# Nanobody substitutions against a DUF4258 domain-containing protein

The target is a DUF4258 domain-containing protein from Cyanophyceae.

Target sequence: MDFILSKHAADELNKAGRSQIKQEWIHRTLTTPEYLDQDNRTNTIRVWKRIPEFGNRALRVVYNPDTEPITVVTVFFDRGYKR

Starting nanobody, numbered sequentially along the chain: EVQLVESGGGLVQPGGSLRLSCAASGFTYTDGSAIHWVRRAPGKGEELVARLIVIHDLTYYADSVKGRFTISADISKNTAYLQMNSLRVEDTAVYYCARRVGEGGGLTDTSAFAHWGQGTLVTVSS

In silico complex, binder last:
Amino acid sequence: MDFILSKHAADELNKAGRSQIKQEWIHRTLTTPEYLDQDNRTNTIRVWKRIPEFGNRALRVVYNPDTEPITVVTVFFDRGYKR
Amino acid sequence: EVQLVESGGGLVQPGGSLRLSCAASGFTYTDGSAIHWVRRAPGKGEELVARLIVIHDLTYYADSVKGRFTISADISKNTAYLQMNSLRVEDTAVYYCARRVGEGGGLTDTSAFAHWGQGTLVTVSS
């Protein structure tokens, strides 16, 4: 499953302590999520997966499914995930 | 060139069923694809009926069709389907499979669809 990063997502990954998020973790989360949720208002899908090699913390990826390739609009480790 | 060809419409009585097909060419449905069915009815404009996000088997249905319609795809045949059960007179419309190619708008914003087939007419009448 191919993806691109939005300008916002790319900028955020280069800033503010998110530079440690690896592209392979984003791909893994998009491909085999543990949990997903759909936001019809913004036409985005949110997916979560715990990343064992980073303290088993939950990565949240938000993407727009209607572009080809899909566009990741936000990515970060989500402290609120309890699954 | 992207082409979408809908089929399977017709005249059916209320309570009946139809299965619509959408044969795609000029691109290939993949696991990452989002597949849409849209309908145009007199006086209602355009309505997103259903979306399938293939990799997650994640569906959206308009409230007016929930529990009655089922979207699916056969990737090996590059074909999308809409199974319509318990049809009602208000389901009368031309049905299209459509493809978004740009960003913008919410899920139900049909102005973002760029590629449309010619449509297939569904008439529900006693």
């Amino acid at each position: 499953m191919d993806f691109i990063l939005s300008k916002h997502a790319a900028d955020e990954l280069n800033k503010a302590g998110r530079s440690q998020i690896k592209q392979e973790w984003i791909h893994r989360t998009l491909t085999t999520p543990e949990y997903l949720d759909q936001d019809n208002r913004t036409n985005t899908i949110r997916v979560w997966k715990r990343i064992p090699e980073f303290g088993n913390r939950a990565l949240r990826v938000v993407y727009n499914p209607d572009t080809e390739p899909i566009t990741v609009v936000t990515v970060f480790f989500d402290r609120g995930y309890k699954r | 060139e992207v082409q979408l060809v809908e089929s399977g419409g017709g005249l059916v009585q209320p309570g009946g069923s139809l299965r619509l097909s959408c044969a795609a060419s000029g691109f290939t449905y993949t696991d990452g694809s989002a597949i849409h069915w849209v309908r145009r009815a007199p006086g209602k404009g355009e309505e997103l009926v259903a979306r399938l996000i293939v990799i997650h088997d994640l569906t959206y249905y308009a409230d007016s069709v929930k529990g009655r319609f089922t979207i699916s795809a056969d990737i090996s045949k590059n074909t999308a389907y809409l199974q319509m059960n318990s049809l009602r007179v208000e389901d009368t419309a031309v049905y299209y499979c459509a493809r978004r190619v740009g960003e913008g708008g919410g899920l139900t914003d049909t102005s973002a669809f760029a590629h449309w087939g010619q449509g297939t007419l569904v008439t529900v009448s006693s």

Every structure and binding effect described here is predicted by computation rather than measured.

## CDR contacts across the target surface

Problem: What happens when the starting nanobody receives p.Ile55Leu in CDR2 and p.Glu103Met in CDR3?

Solution: The pair is predicted to be advantageous, and this variant becomes the template, the design on which further substitutions are made and judged. Leu55 rests against target Met1, as isoleucine does. Glu103 only grazes target Asn64 and Thr71, whereas the flexible, uncharged methionine packs against both. Because the substitutions arrive together, neither can be credited alone.

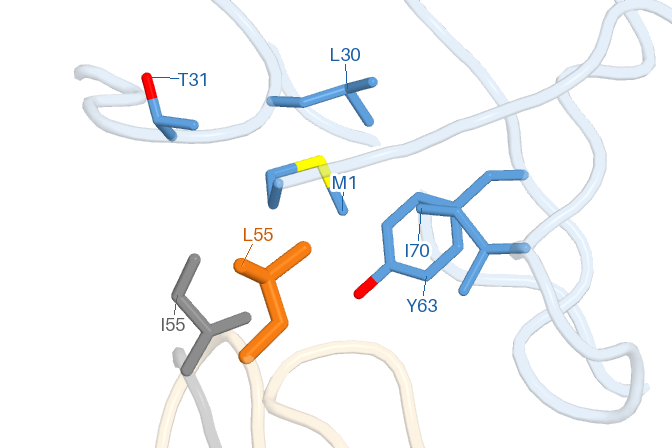
Close-up of p.Ile55Leu near target Met1, Leu30 and Tyr63, with the old side chain gray, the new one orange and target residues blue. In every panel, a dashed line is a polar contact in that particular model; the text follows the consensus of the predictions, so the two can differ.

Problem: How does p.Ala34Leu in CDR1 fare?

Solution: It is predicted to be severely damaging. The methyl group of Ala34 sits against target Pro65, and with leucine no reliable binding arrangement emerges. The space beside the proline ring is probably too tight for a larger side chain.

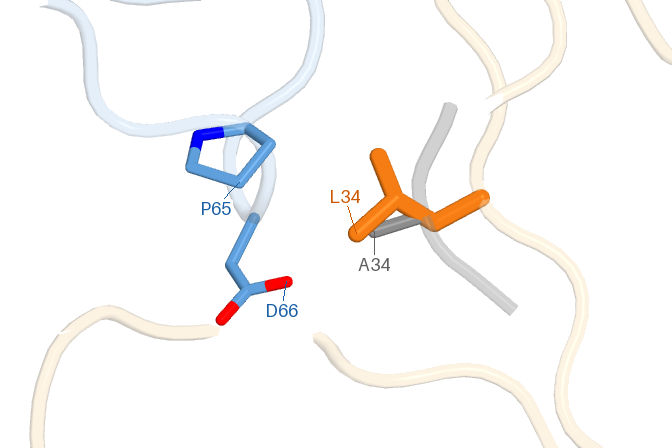
The p.Ala34Leu substitution beside target Pro65 and Asp66.

Problem: What follows from combining p.His56Ile in CDR2 with p.Leu107Gln in CDR3?

Solution: The result is a large predicted loss. In the template, His56 lies against target Pro33, Leu36 and Tyr63 and hydrogen-bonds to Tyr63 and the Leu30 backbone. Binder Leu107 leans on target Asn40, and their backbones share a hydrogen bond. The variant cannot be placed with confidence. Isoleucine lacks histidine's hydrogen-bonding ring and glutamine makes a nonpolar side chain polar, so either could be responsible.

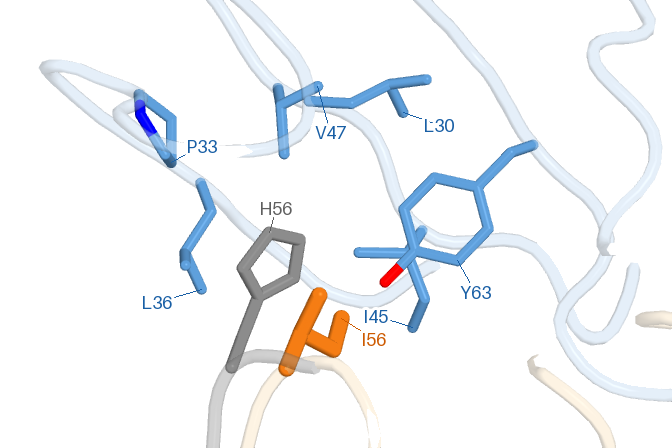
The p.His56Ile substitution, overlaid on the template's pose, among target Leu30, Pro33, Leu36 and Tyr63.

Problem: What is the effect of p.Arg100Tyr in CDR3?

Solution: It is predicted to be strongly deleterious. Arg100 packs against target Asp66 and forms a salt bridge with it, while the tyrosine variant has no dependable pose. A rigid, neutral ring cannot replace that charge pairing, which likely explains the loss.

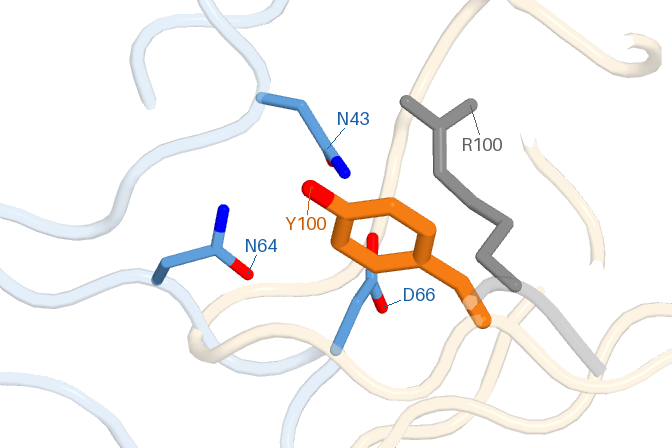
The p.Arg100Tyr substitution, overlaid on the template's pose, near target Asn43, Asn64 and Asp66.

Problem: What does p.Ser33Lys do in CDR1?

Solution: It is predicted to be neutral, so the template keeps serine. Ser33 hydrogen-bonds to target Glu68, and lysine replaces this with packing and a salt bridge. Binder Ile53 also picks up contact with target Ile45, and binder Gly102 gains a backbone hydrogen bond with target Asp66. These contacts do not explain why no gain follows.

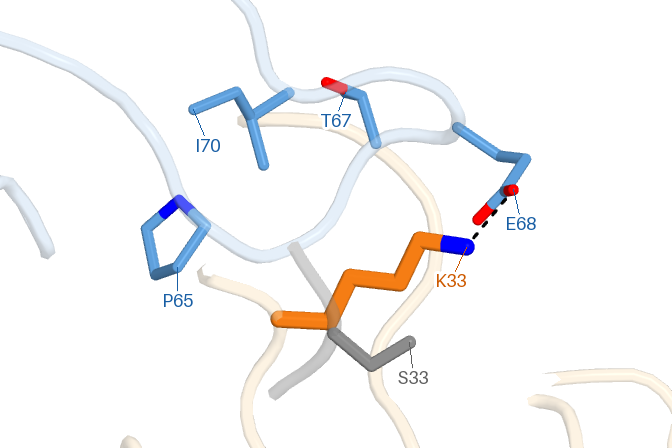
The p.Ser33Lys substitution near target Pro65, Thr67 and Glu68.

Problem: How does the template respond to p.Met103Ser in CDR3?

Solution: The substitution is predicted to be tolerated, with no real change, and is not carried forward. The short serine gives up methionine's packing against target Asn64 and Thr71 and merely brushes Asn64. That packing therefore seems to contribute little.

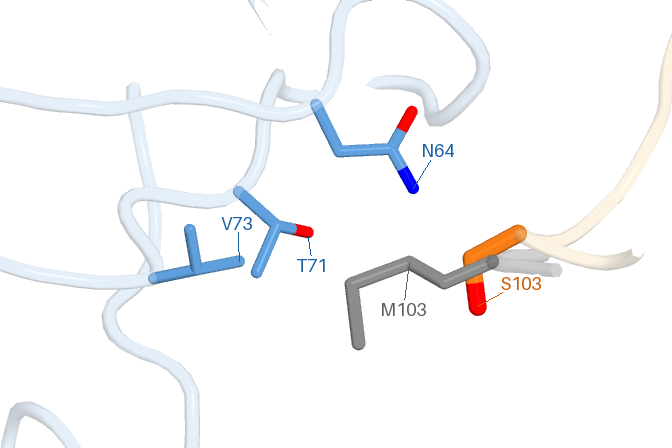
The p.Met103Ser substitution facing target Asn64, Thr71 and Val73.

Problem: What comes of pairing p.Arg100Tyr with p.Met103Leu in CDR3?

Solution: A large predicted loss follows. No trustworthy complex is modelled to replace the template's, where Arg100 pairs with target Asp66 and Met103 meets target Asn64 and Thr71. Since p.Arg100Tyr does similar harm alone, it is the likely cause, and the effect of leucine remains unknown.

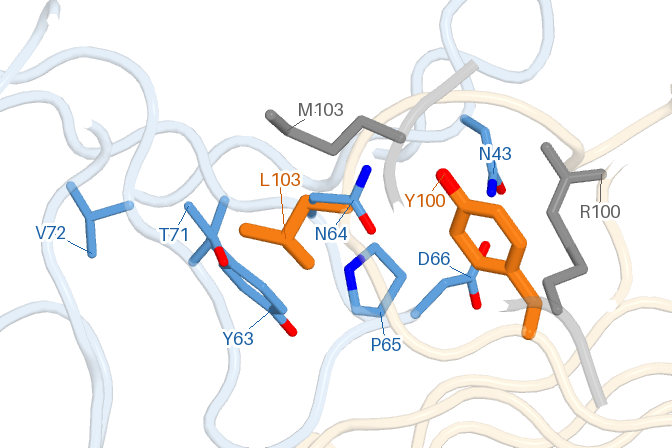
The p.Met103Leu and p.Arg100Tyr substitutions, overlaid on the template's pose, near target Asn64, Asp66 and Thr71.

## The target's strands and their surroundings

Problem: What does p.Thr59Asp bring to CDR2?

Solution: It is predicted to be damaging. Thr59 has only glancing contact with target Gln38 in this template, while Asp59 hydrogen-bonds to it through the binder's backbone. That bond needs no particular side chain and does not account for the loss. The added charge, or removal of the strand-favoring threonine, may be the cost.

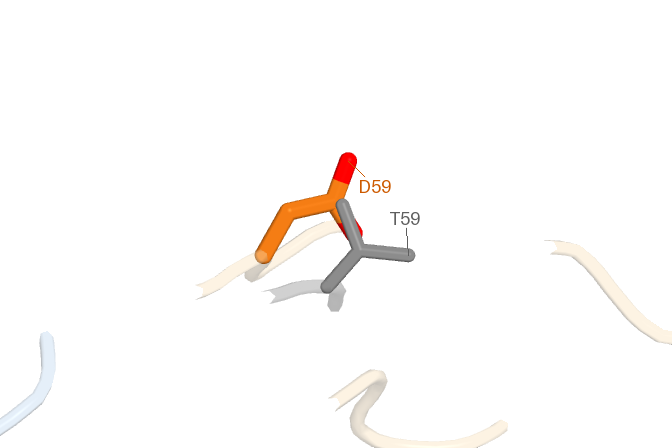
The p.Thr59Asp substitution, with no target residue close enough to be drawn.

Problem: How do p.Ala34Lys in CDR1 and p.His56Asp in CDR2 fare together?

Solution: The combination is predicted to be highly deleterious, and its placement on the target is uncertain. Lysine puts a long, charged chain where alanine meets target Pro65. Aspartate puts a negative charge where histidine lies among target Pro33, Leu36 and Tyr63. Both sites plausibly resist burying a charge, but the effects cannot be separated.

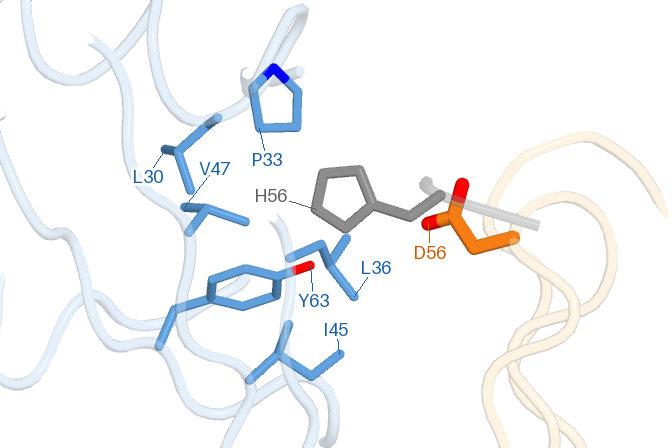
The p.His56Asp substitution among target Leu30, Pro33, Leu36 and Tyr63.

Problem: What happens with p.Arg51Met in CDR2 plus p.Gly105Thr in CDR3?

Solution: This variant shows a large predicted loss and finds no convincing pose. Arg51 hydrogen-bonds to target Gln38 and Asn43, a role methionine cannot fill. Gly105 skims target Arg41, Thr42 and Asn43, where threonine might crowd or reshape the loop. Either substitution could be at fault.

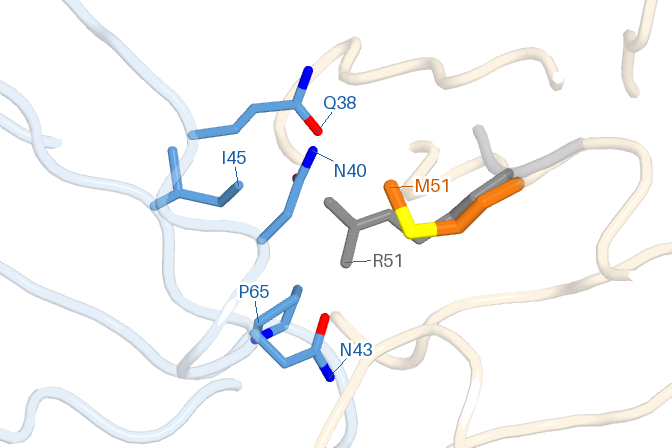
The p.Arg51Met substitution, overlaid on the template's pose, near target Gln38, Asn40 and Asn43.

Problem: What is the outcome of p.Met103Phe in CDR3?

Solution: Phenylalanine is predicted to be neutral, and methionine stays. The ring only grazes target Asn64, without reproducing methionine's packing on Asn64 and Thr71. With both serine and phenylalanine tolerated, this position appears permissive. That hints at a role for Leu55 in the first gain, though no variant isolates it.

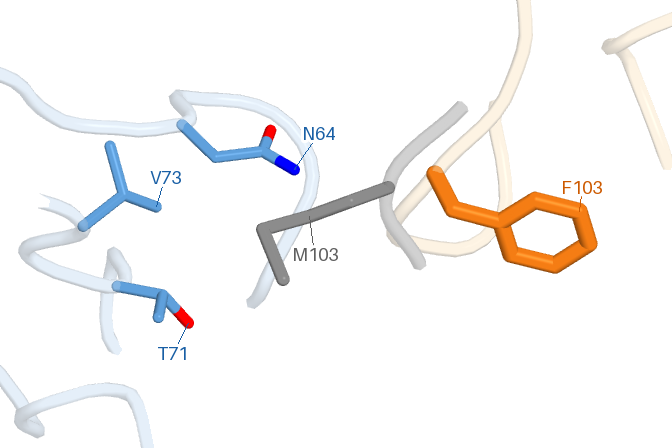
The p.Met103Phe substitution facing target Asn64, Thr71 and Val73.

Problem: How does p.His56Met in CDR2 perform?

Solution: It is predicted to be severely damaging, leaving no reliable model of the complex. Methionine could in principle suit target Pro33 and Leu36, but it lacks histidine's flat ring and cannot reproduce the hydrogen bonds to target Tyr63 and the Leu30 backbone. This single substitution suggests that hydrophobicity alone is insufficient here.

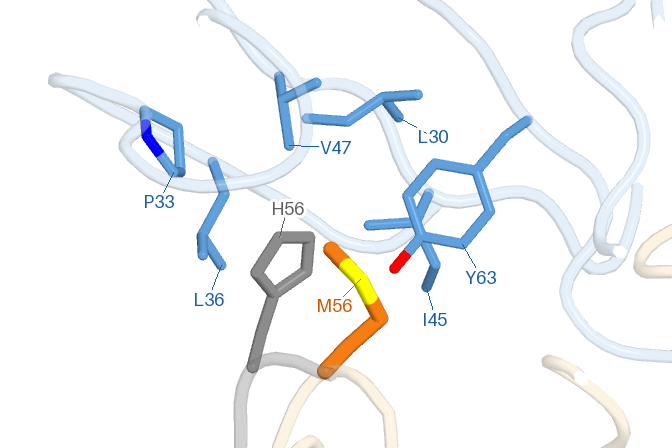
The p.His56Met substitution, overlaid on the template's pose, among target Leu30, Pro33, Leu36 and Tyr63.

## Around the target's Asp66 loop and amino terminus

Problem: What does p.Ser33Arg do in CDR1?

Solution: It is predicted to be beneficial, and the variant becomes the template. Serine's hydrogen bond to target Glu68 gives way to arginine packing along target Asp66 and Thr67. Backbone hydrogen bonds appear between binder Ala34 and target Pro65 and between binder Gly102 and target Asp66, while binder Ile53 meets target Ile45. Lysine also produces the Gly102 and Ile53 contacts, so arginine's advantage may lie in its different placement on this acidic loop and in the Ala34 bond.

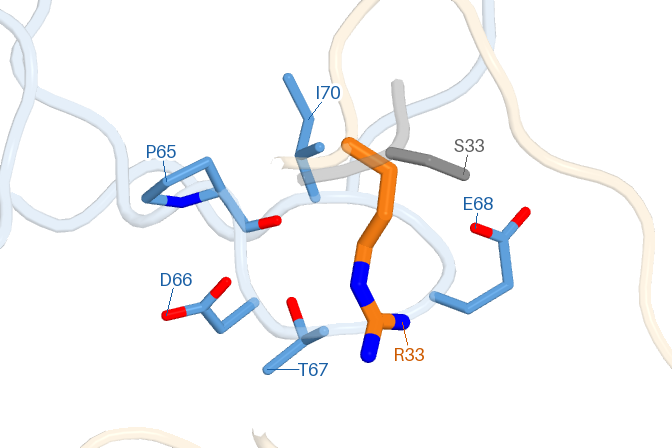
The p.Ser33Arg substitution alongside target Pro65, Asp66, Thr67 and Glu68.

Problem: What follows from p.Gly32Leu, next door in CDR1?

Solution: The predicted loss is large. Gly32 lightly touches target Met1, Tyr63, Pro65 and Ile70. Leucine packs against Met1, Tyr63 and Ile70, but binder Leu55 loses its hold on Met1. The added bulk may displace that neighbor or restrict a loop shape that glycine allows.

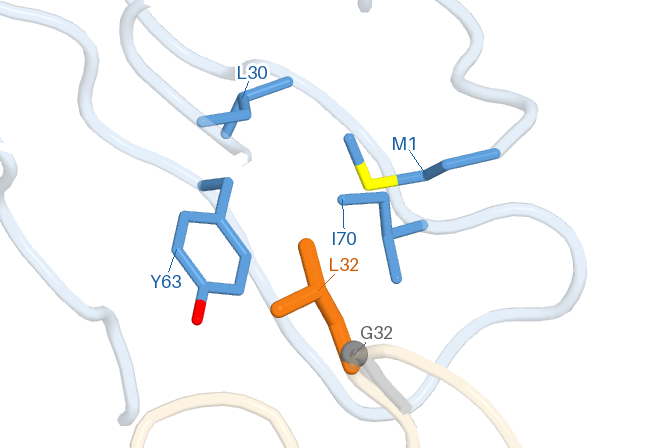
The p.Gly32Leu substitution near target Met1, Leu30, Tyr63 and Ile70.

Problem: What if p.Gly32Leu is accompanied by p.Gly105Tyr in CDR3?

Solution: The pair is predicted to be deleterious relative to the template. Leu32 now also reaches target Leu30, but binder Leu55 again leaves target Met1, and binder Ala34 loses its backbone bond to target Pro65. Tyr105, much like glycine, only skims target Thr42 and Asn43. The loss is smaller than with p.Gly32Leu alone, for reasons the contacts leave unclear.

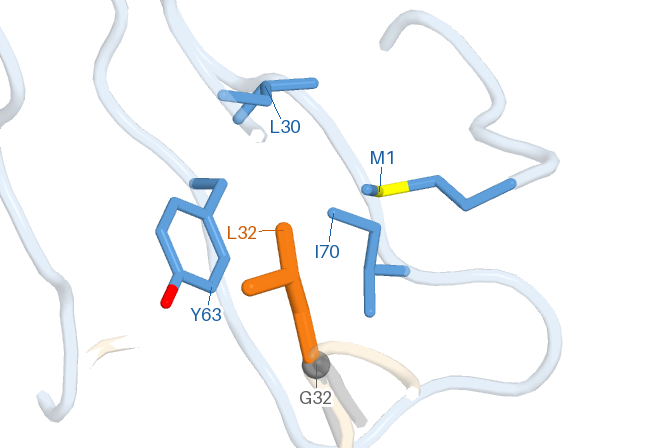
The p.Gly32Leu substitution in the paired variant, near target Met1, Leu30, Tyr63 and Ile70.

Problem: How does CDR2 respond to p.Leu55Tyr with p.Leu58Val?

Solution: Together they are predicted to be strongly damaging. Tyr55 keeps the contact with target Met1 and adds Thr31. Val58 still meets target Leu36 and Gln38 but, unlike leucine, falls short of Ile45. Poorer coverage of this hydrophobic strand surface is a plausible cause, although tyrosine's bulk may also matter.

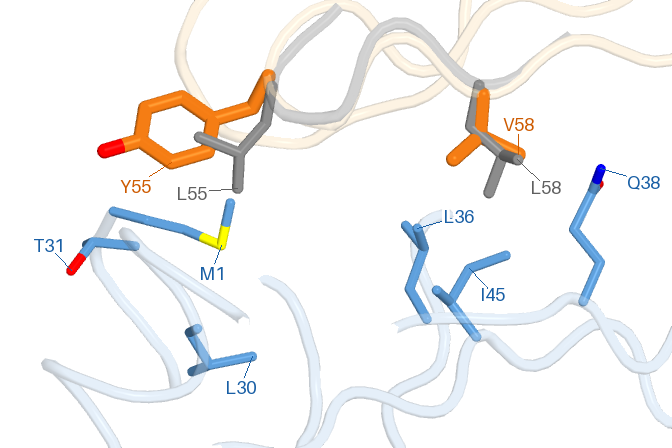
The p.Leu58Val and p.Leu55Tyr substitutions with target Met1, Thr31, Leu36, Gln38 and Ile45.

Problem: What is the effect of p.Arg33Met in CDR1?

Solution: It brings a predicted loss. Methionine lies against target Glu68 instead of Asp66 and Thr67. Binder Asp31 gains contact with target Met1, and the binder's Gly32 backbone bonds to target Tyr63. However, binder Leu55, Gly102 and Met103 lose their respective interactions with target Met1, Asp66 and Thr71. An uncharged chain seems to seat the nanobody less favorably on the acidic loop.

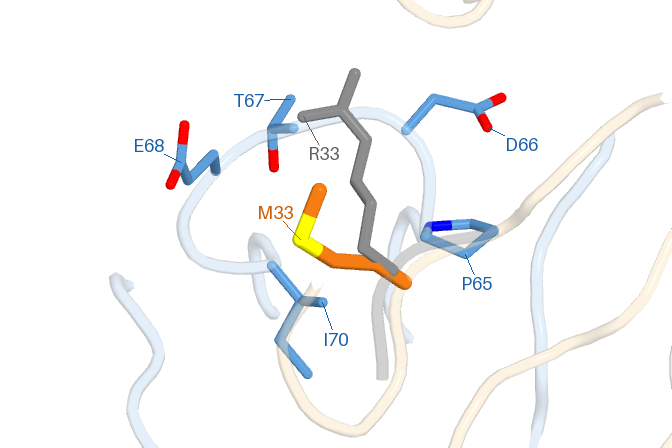
The p.Arg33Met substitution alongside target Asp66, Thr67 and Glu68.

Problem: What results from p.His56Arg in CDR2 and p.Gly105Gln in CDR3?

Solution: The variant is predicted to be highly deleterious. Arg56 preserves the hydrogen bonds to target Tyr63 and the Leu30 backbone but loses histidine's packing against Pro33, Leu36 and Tyr63. Gln105 replaces glycine's light touch with no lasting contact. Binder Ala34 also loses its bond and packing with target Pro65, and binder Leu55 leaves target Met1. Hydrogen bonds alone seem insufficient at position 56, though glutamine may share the blame.

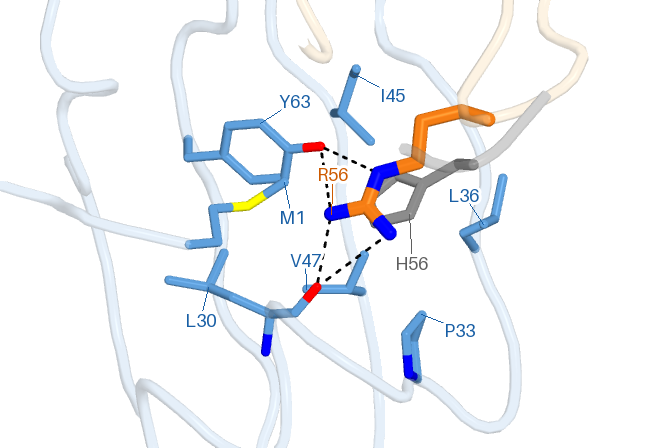
The p.His56Arg substitution among target Leu30, Pro33, Leu36 and Tyr63.

## The whole interface

The best design carries p.Ser33Arg, p.Ile55Leu and p.Glu103Met. It shows a large predicted gain over the starting nanobody, and its interface is modelled with moderate confidence.

Final sequence: EVQLVESGGGLVQPGGSLRLSCAASGFTYTDGRAIHWVRRAPGKGEELVARLIVLHDLTYYADSVKGRFTISADISKNTAYLQMNSLRVEDTAVYYCARRVGMGGGLTDTSAFAHWGQGTLVTVSS

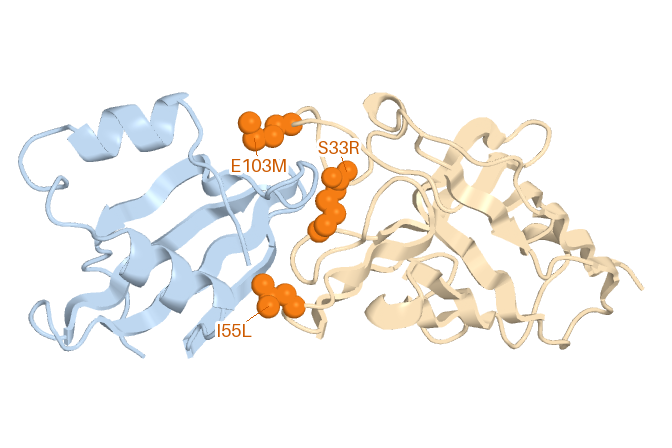
The final complex, with the target pale blue, the binder pale orange and side chains that differ from the start as orange spheres.

Along the target's Pro65 to Glu68 loop, the predictions favor arginine at binder position 33, a small alanine at 34, and Arg100 for the salt bridge to target Asp66. Backbone hydrogen bonds from binder Ala34 and Gly102 accompany this arrangement.

In CDR2, they favor His56, whose ring combines packing with hydrogen bonding. With less direct evidence, they support Arg51 as a hydrogen-bond donor to target Gln38 and Asn43, and aliphatic Ile53, Leu55 and Leu58 over target Met1, Leu36 and Ile45. In CDR3, Leu107 holds target Asn40, while position 103 accepts quite different side chains.

The predictions disfavor bulk at binder positions 32 and 34, aspartate at 59, and the tested replacements of His56 and Arg100. Added contacts alone are no guarantee of a predicted gain, especially when existing ones are lost.